Mutating a minibinder against bacterial threonine synthase

An asparagine at the start of a helix marks this site on bacterial threonine synthase, with a serine next to it and a hydrophobic patch and a lysine nearby.

Target sequence: MKLVLCLHCQDLFNLALEEKSCRCGLTKGKYINQLHAIYSGEHAMPLGFANSSLIKAIQNQPKEGLGETFTAFIIPRECATFVKED

Starting binder, a helical design of 89 residues: GPDFTLQDVRDLIRNSPMSFRVPEKATKMLADLVKSGEITKEQAKEVVRELLQAVRKSKEPEQLKWEFDDAIMVYFGKDANELLLIIAQ

A model of the two together, with the target as the first chain:
């Protein structure tokens, strides 16, 4: 799952084929095809959730406490499938 | 319906150099075959296991695994969970 965090307004949103904008409008992103995504904005922080890790954590939730962890990635500036559009 | 078969998906996995394009294309083709009713859920799971093995043997297994589970979510949507659990094991 590809996501973008706006560091200005703290909105975190997943991407779709239709362009999404954060609450403040400064950060935007979309899938341009089913594998590649683009994002823009001076405050944009691209992330990835490992979907298999996330679903495993959801299924193994304890009855109480902080819950299970899952894997997420902070996406570096150089990423072949998630590209910053300046 | 799709103009390709389940064997075409398996051939793509087996005969192509592993790159991020292989999990994406194979997953899309697989989802199209399931949506059309041409393959069963169990046949789709077998191919997902085969693709996962090919990803694990690649030069970048963690990056390609992430691209693979991203493609599963994108193309299978609401039906992705069982396939994601296979990838998680």
């Amino acid at each position: 799952m590809k996501l973008v965090l706006c560091l200005h307004c703290q909105d975190l949103f997943n991407l779709a084929l239709e362009e999404k904008s954060c609450r403040c409008g400064l950060t935007k992103g979309k899938y341009i095809n089913q594998l590649h995504a683009i994002y823009s904005g001076e405050h944009a922080m691209p992330l990835g959730f490992a979907n298999s890790s996330l679903i495993k954590a959801i299924q193994n939730q304890p009855k109480e406490g902080l819950g299970e962890t899952f894997t997420a990635f902070i996406i570096p500036r150089e990423c072949a499938t998630f590209v910053k559009e300046d | 319906g799709p103009d390709f078969t389940l064997q075409d998906v398996r051939d793509l996995i087996r005969n192509s150099p592993m790159s991020f394009r292989v999990p994406e294309k194979a997953t899309k083709m697989l989802a199209d075959l399931v949506k059309s009713g041409e393959i069963t859920k169990e046949q789709a799971k077998e191919v997902v296991r085969e693709l996962l093995q090919a990803v694990r043997k690649s030069k970048e297994p963690e990056q390609l695994k992430w691209e693979f589970d991203d493609a599963i979510m994108v193309y299978f949507g609401k039906d992705a969970n069982e396939l994601l659990l296979i990838i998680a094991q």

All structures and outcomes here are computational predictions, not measurements. Each mutant is made from the best design so far, the incumbent, and compared with it.

What is the verdict on D69T?

Result: Predicted to be detrimental. D69, on binder helix 4, lies against target A50, N51 and S52, hydrogen bonding to the N51 backbone and to S52. The mutant cannot be placed confidently, perhaps because a branched, neutral threonine cannot stand in for the carboxylate.

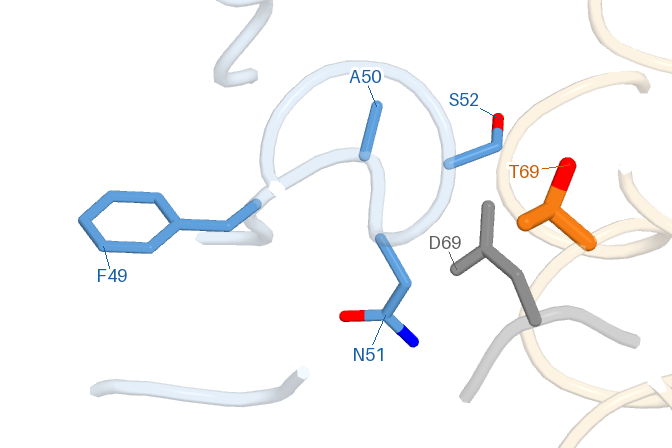
D69T beside target A50, N51 and S52, with the old side chain gray, the new one orange and target residues blue. Each close-up shows one of several predicted models, with close polar atoms joined by dashes; the text goes by what most predictions agree on, which may be fewer bonds.

Is F20T+D70Q+A88L likely to strengthen binding?

Result: No, it is predicted to weaken it. Binder F20 rests on target T81, and binder A88 on target S52 and K56. Binder D70 forms a salt bridge with target K2 and a hydrogen bond to the target M1 backbone. Glutamine cannot keep that bridge, but with no reliable pose and three mutations, the cause stays open.

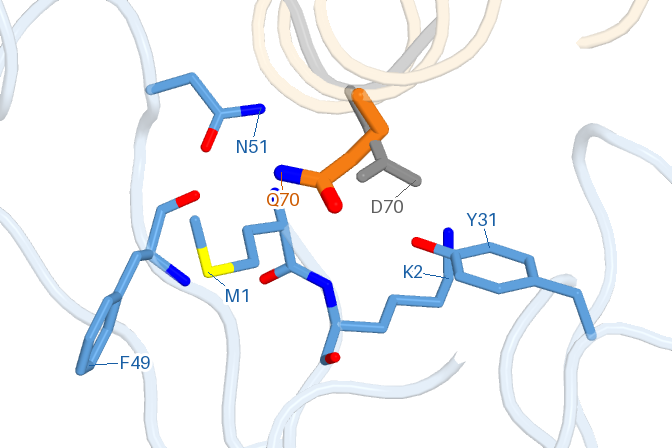
D70Q, overlaid on the earlier pose, near target M1 and K2.

Does D70I+N81W+L84M rate as positive, negative or null for affinity?

Result: Negative, by prediction. Isoleucine removes the charge facing target K2. On binder helix 5, N81 only grazes target I55, while L84 lies on target N51, S52 and I55. Lost charge or added bulk could explain why the mutant has no convincing placement.

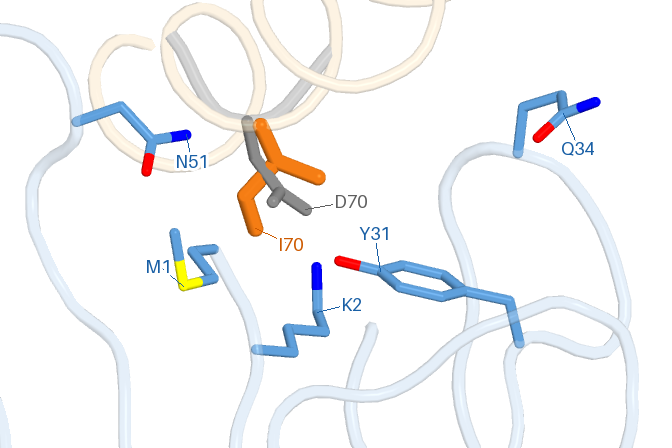
D70I, overlaid on the earlier pose, near target M1, K2 and N51.

What is the verdict on D70K+V74N?

Result: Detrimental, as modelled. A positive charge replaces the acid paired with target K2, and a polar amide replaces the valine against target Q34. Repulsion is plausible, though the modelled complex is too uncertain to show it.

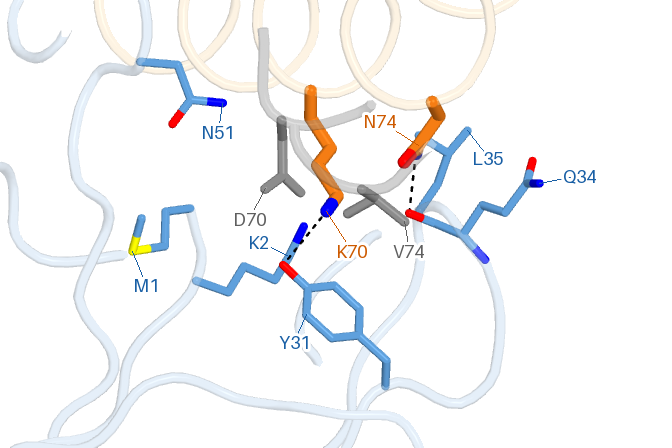
D70K+V74N near target K2, Q34 and L35.

Is E67L+V74L+A88T likely to tighten binding?

Result: No, weaker binding is expected. Leucine cannot make the side-chain hydrogen bond that binder E67 offers target T81, and the other mutations enlarge side chains against target Q34, S52 and K56. No dependable pose emerges to tell these effects apart.

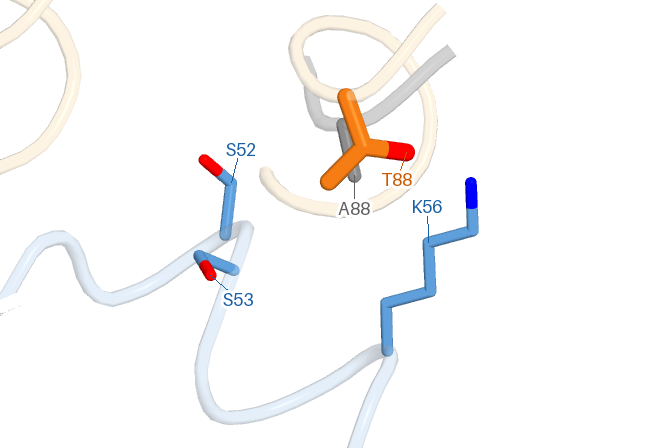
A88T beside target S52, S53 and K56.

Is E67Q positive, negative or null for affinity?

Result: Most likely negative, the prediction says. Binder E67 both touches and hydrogen bonds to target T81. Glutamine has similar size and can still form hydrogen bonds, yet the placement becomes uncertain, which suggests that the charge matters.

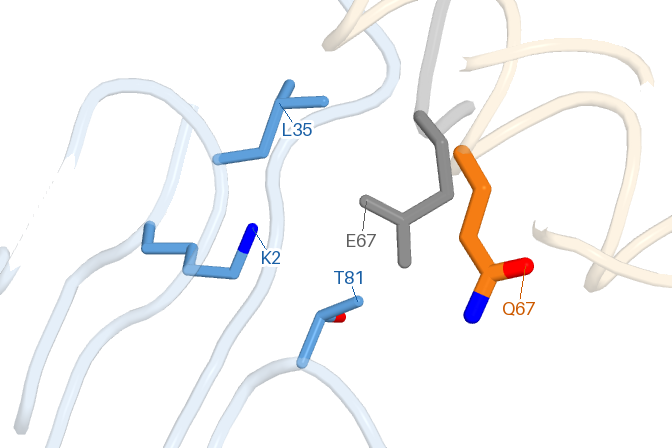
E67Q near target K2, L35 and T81.

What is the verdict on D69E?

Result: Predicted to be beneficial, and it becomes the incumbent. Binder E69 gives up packing against target A50 and N51, but keeps the hydrogen bonds of aspartate and adds one to the target S52 backbone. The first turn of a helix exposes backbone NH groups that suit a carboxylate, and the longer side chain probably reaches them better.

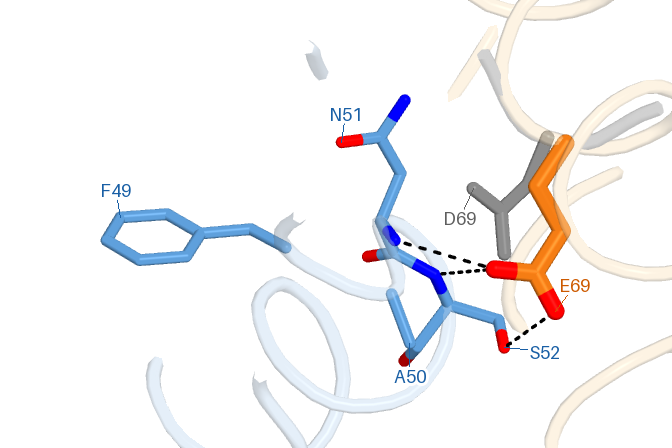
D69E beside target A50, N51 and S52.

Is A31G+A71I+I86V likely to strengthen binding?

Result: Yes, stronger binding is predicted, and all three are carried forward. Binder A71 has no lasting contact, whereas I71 meets target L35, a natural hydrophobic partner. Binder positions 31 and 86 make no steady contact before or after. The new packing may explain the gain, but it is not tested alone.

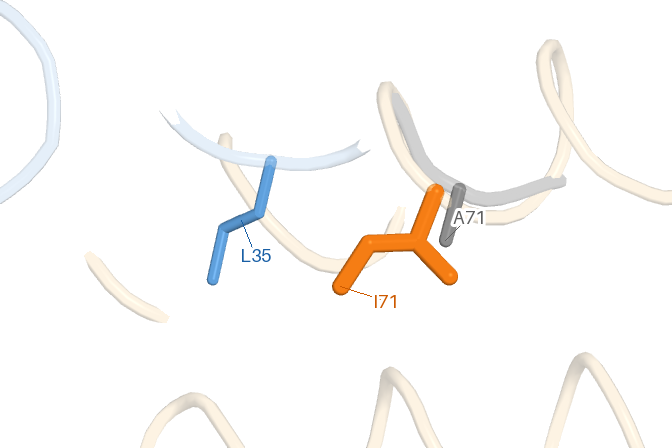
A71I beside target L35.

How does E60N rate for affinity: positive, negative or null?

Result: Most likely null, as computed, so the incumbent stays. Neither side chain at this binder loop position holds a contact with the target.

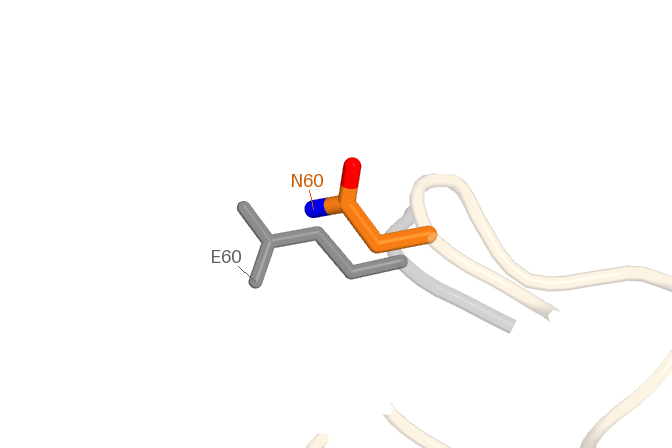
E60N, with no target residue close enough to draw.

What is the verdict on E69D+L85K+V86I?

Result: Strongly detrimental in the model, which finds no trustworthy pose. Two mutations are reversions, one undoing the favorable glutamate at target N51 and S52. The remaining one puts a charge where binder L85 covers target I55 and Q59, which may compound the loss.

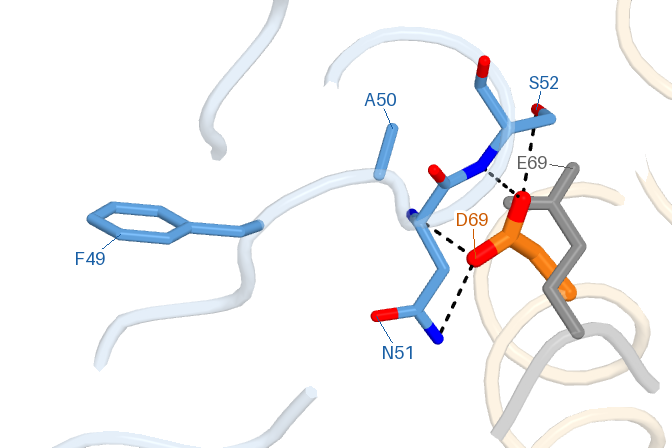
E69D beside target A50, N51 and S52.

Is P23V likely to strengthen binding?

Result: Yes, by prediction, and the mutant takes over as incumbent. Neither residue at this helix 2 position steadily touches the target. Elsewhere, binder F20 gains contact with target H36 and binder V74 with target L35, while binder D70 loses a hydrogen bond to target Y31. Replacing proline may let the helix settle differently.

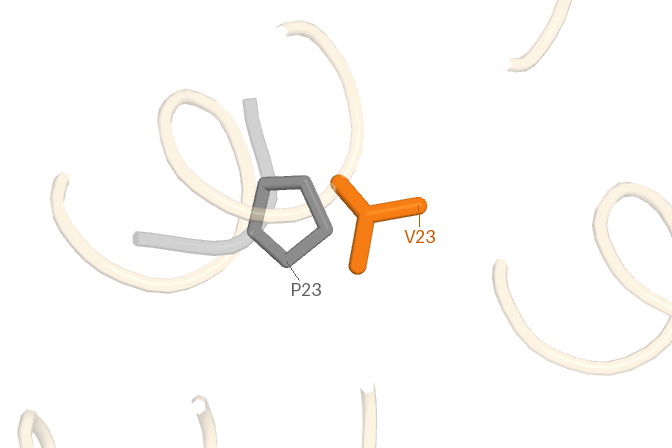
P23V, with no target residue within drawing range.

Is W66Q+L85K positive, negative or null for affinity?

Result: Predicted to be strongly negative. Binder W66, on helix 4, nestles against target K2, G48, F73 and I75 and hydrogen bonds to the target F49 backbone. Binder L85 now spans target I55, K56 and Q59. Polar replacements probably serve these greasy contacts poorly, and the mutant cannot be reliably positioned.

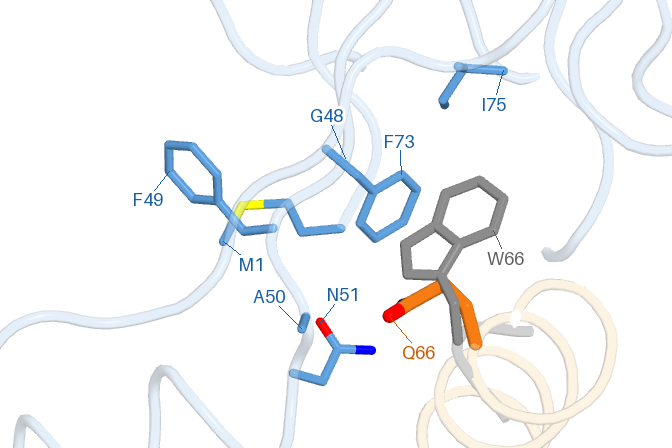
W66Q near target G48, F49, F73 and I75.

What is the verdict on W66N+I71D+A88E?

Result: Highly detrimental, as computed, with no settled pose. The tryptophan ring disappears, an acid replaces the isoleucine on target L35, and a long acid replaces the alanine against target S52 and K56. Any of these could contribute.

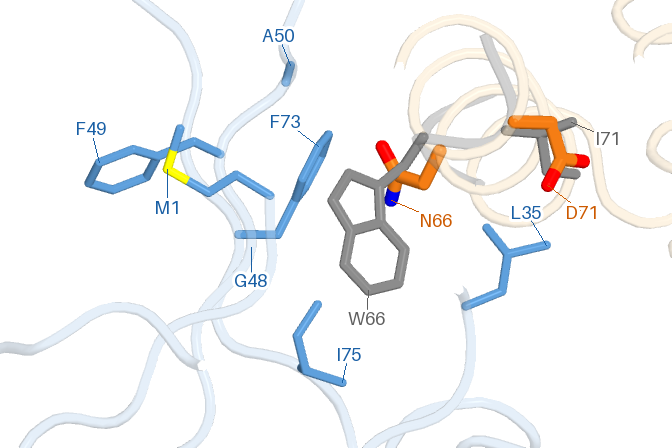
W66N+I71D, overlaid on the earlier pose, near target L35, F73 and I75.

Is W66S+D70Y+V74L likely to improve binding?

Result: No, much weaker binding is predicted, and the placement is unreliable. Serine is probably too small to fill the tryptophan's space. Tyrosine removes the acid linking the binder to target M1, K2 and now N51, while leucine adds bulk at target Q34 and L35.

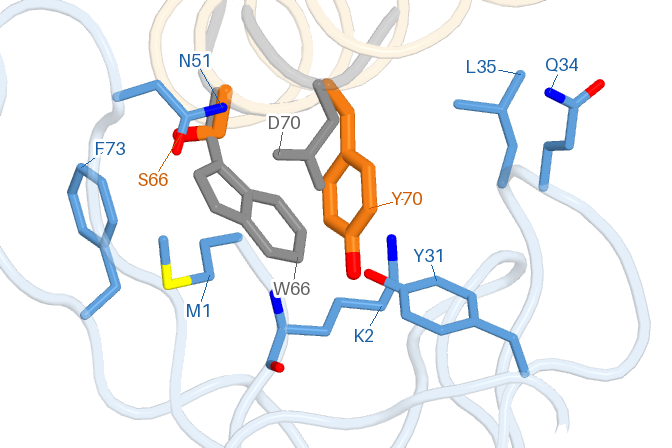
W66S+D70Y, overlaid on the earlier pose, near target M1, K2, N51 and F73.

Does E62L rate as positive, negative or null for affinity?

Result: Negative, as modelled. Neither glutamate nor leucine at this position on binder helix 4 has a lasting target partner, so the contacts do not explain the decline.

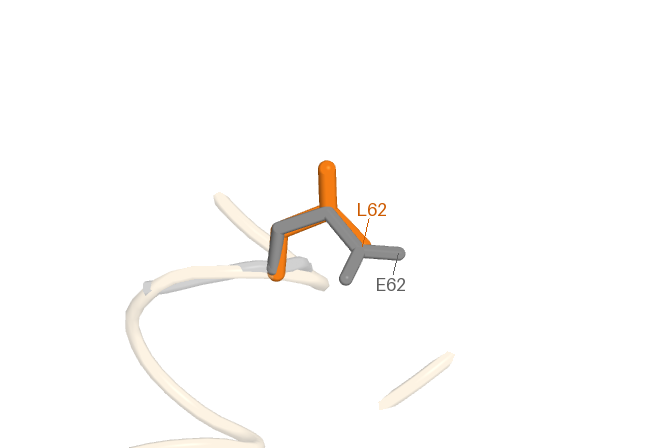
E62L, with no target residue near enough to show.

What is the verdict on L84T?

Result: Predicted to be severely detrimental. Binder L84 sits against target N51 and S52, and threonine keeps both and also touches target I55. However, binder D70 loses its hydrogen bond to target N51, and binder A88 loses contact with target K56. Smaller, more polar and less suited to a helix, threonine may alter how helix 5 seats.

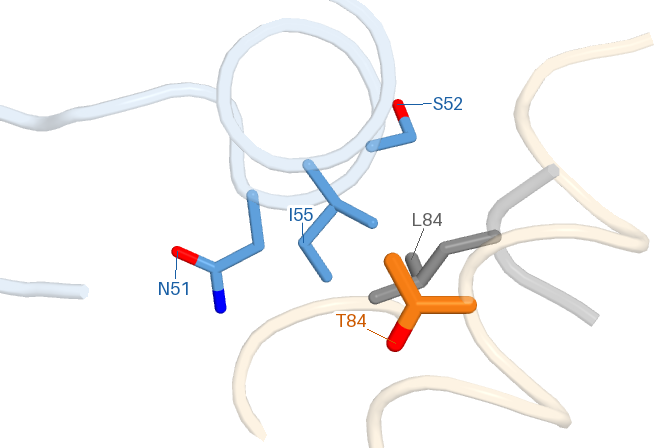
L84T beside target N51, S52 and I55.

Is F20T+W66V likely to strengthen binding?

Result: No, it is expected to weaken it greatly. Binder F20 by now reaches target L35, H36 and T81, and binder W66 covers the patch around target F73 and I75. Without the two rings no credible pose appears. Valine is still hydrophobic, so size and shape may matter, though F20T could share the blame.

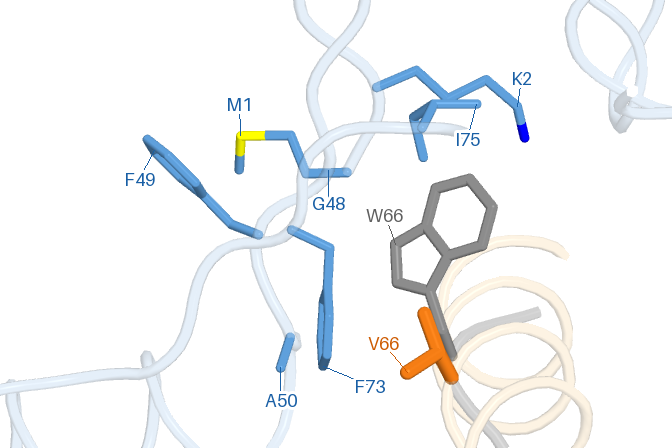
W66V near target G48, F49, F73 and I75.

Is L84T+A88D positive, negative or null for affinity?

Result: Strongly negative, by prediction, and the pose is uncertain. L84T is already very costly alone. Aspartate in place of the alanine on target S52 and K56 brings no rescue, despite the nearby positive charge.

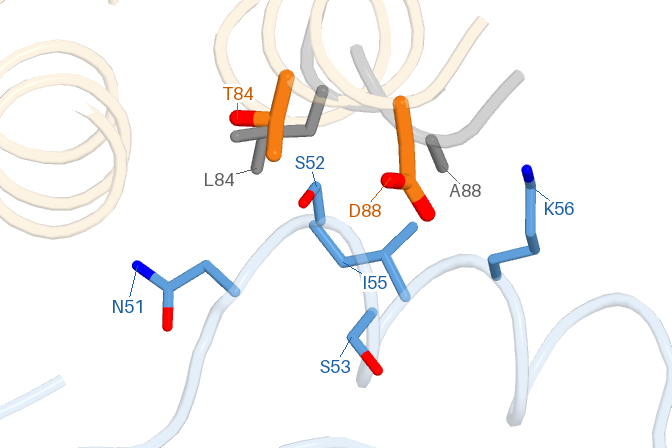
L84T+A88D near target N51, S52, I55 and K56.

What is the verdict on E60N+E62L?

Result: Beneficial in the model, and both mutations are kept. Neither binder position has a steady target contact before or after. Separately, on the incumbents of their time, E60N is neutral and E62L is unfavorable. The pair removes two neighboring negative charges, but the contacts leave the gain unexplained.

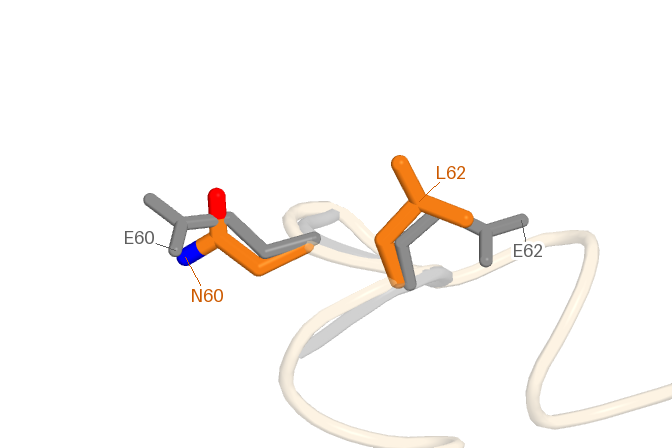
E60N+E62L, with no target residue close enough to draw.

This mutant is the best design overall, predicted to be far better than the start and with a confidently modelled interface. It carries P23V+A31G+E60N+E62L+D69E+A71I+I86V.

Final sequence: GPDFTLQDVRDLIRNSPMSFRVVEKATKMLGDLVKSGEITKEQAKEVVRELLQAVRKSKNPLQLKWEFEDIIMVYFGKDANELLLVIAQ

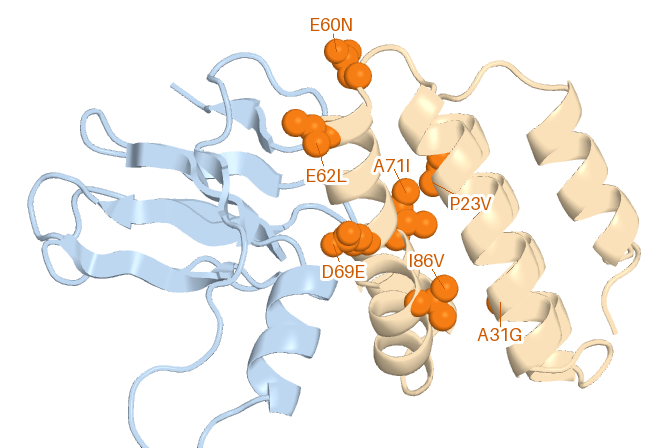
The final complex, with the target pale blue, the binder pale orange and side chains that differ from the start as orange spheres.

What does this target want from a binder?

The predictions favor a helix 4 that presents three acids and a large aromatic ring. Binder position 69 does best with glutamate, ahead of aspartate and then threonine, against target N51 and S52. Binder E67 is preferred to glutamine at target T81. Binder D70 pairs with target K2, and binder W66 covers target G48, F73 and I75. Every mutant replacing either of those two fares worse, although each carries other mutations too.

Around this core, the predictions favor nonpolar packing: binder F20, I71 and V74 around target L35, and binder L84, L85 and a small A88 along the target helix from N51 to Q59. They also favor valine over proline at binder position 23, and N60 together with L62, although none makes a steady contact. They argue against removing the three acids, shrinking the aromatic rings or putting threonine at binder position 84 and, less directly, against charges at binder positions 71, 85 and 88.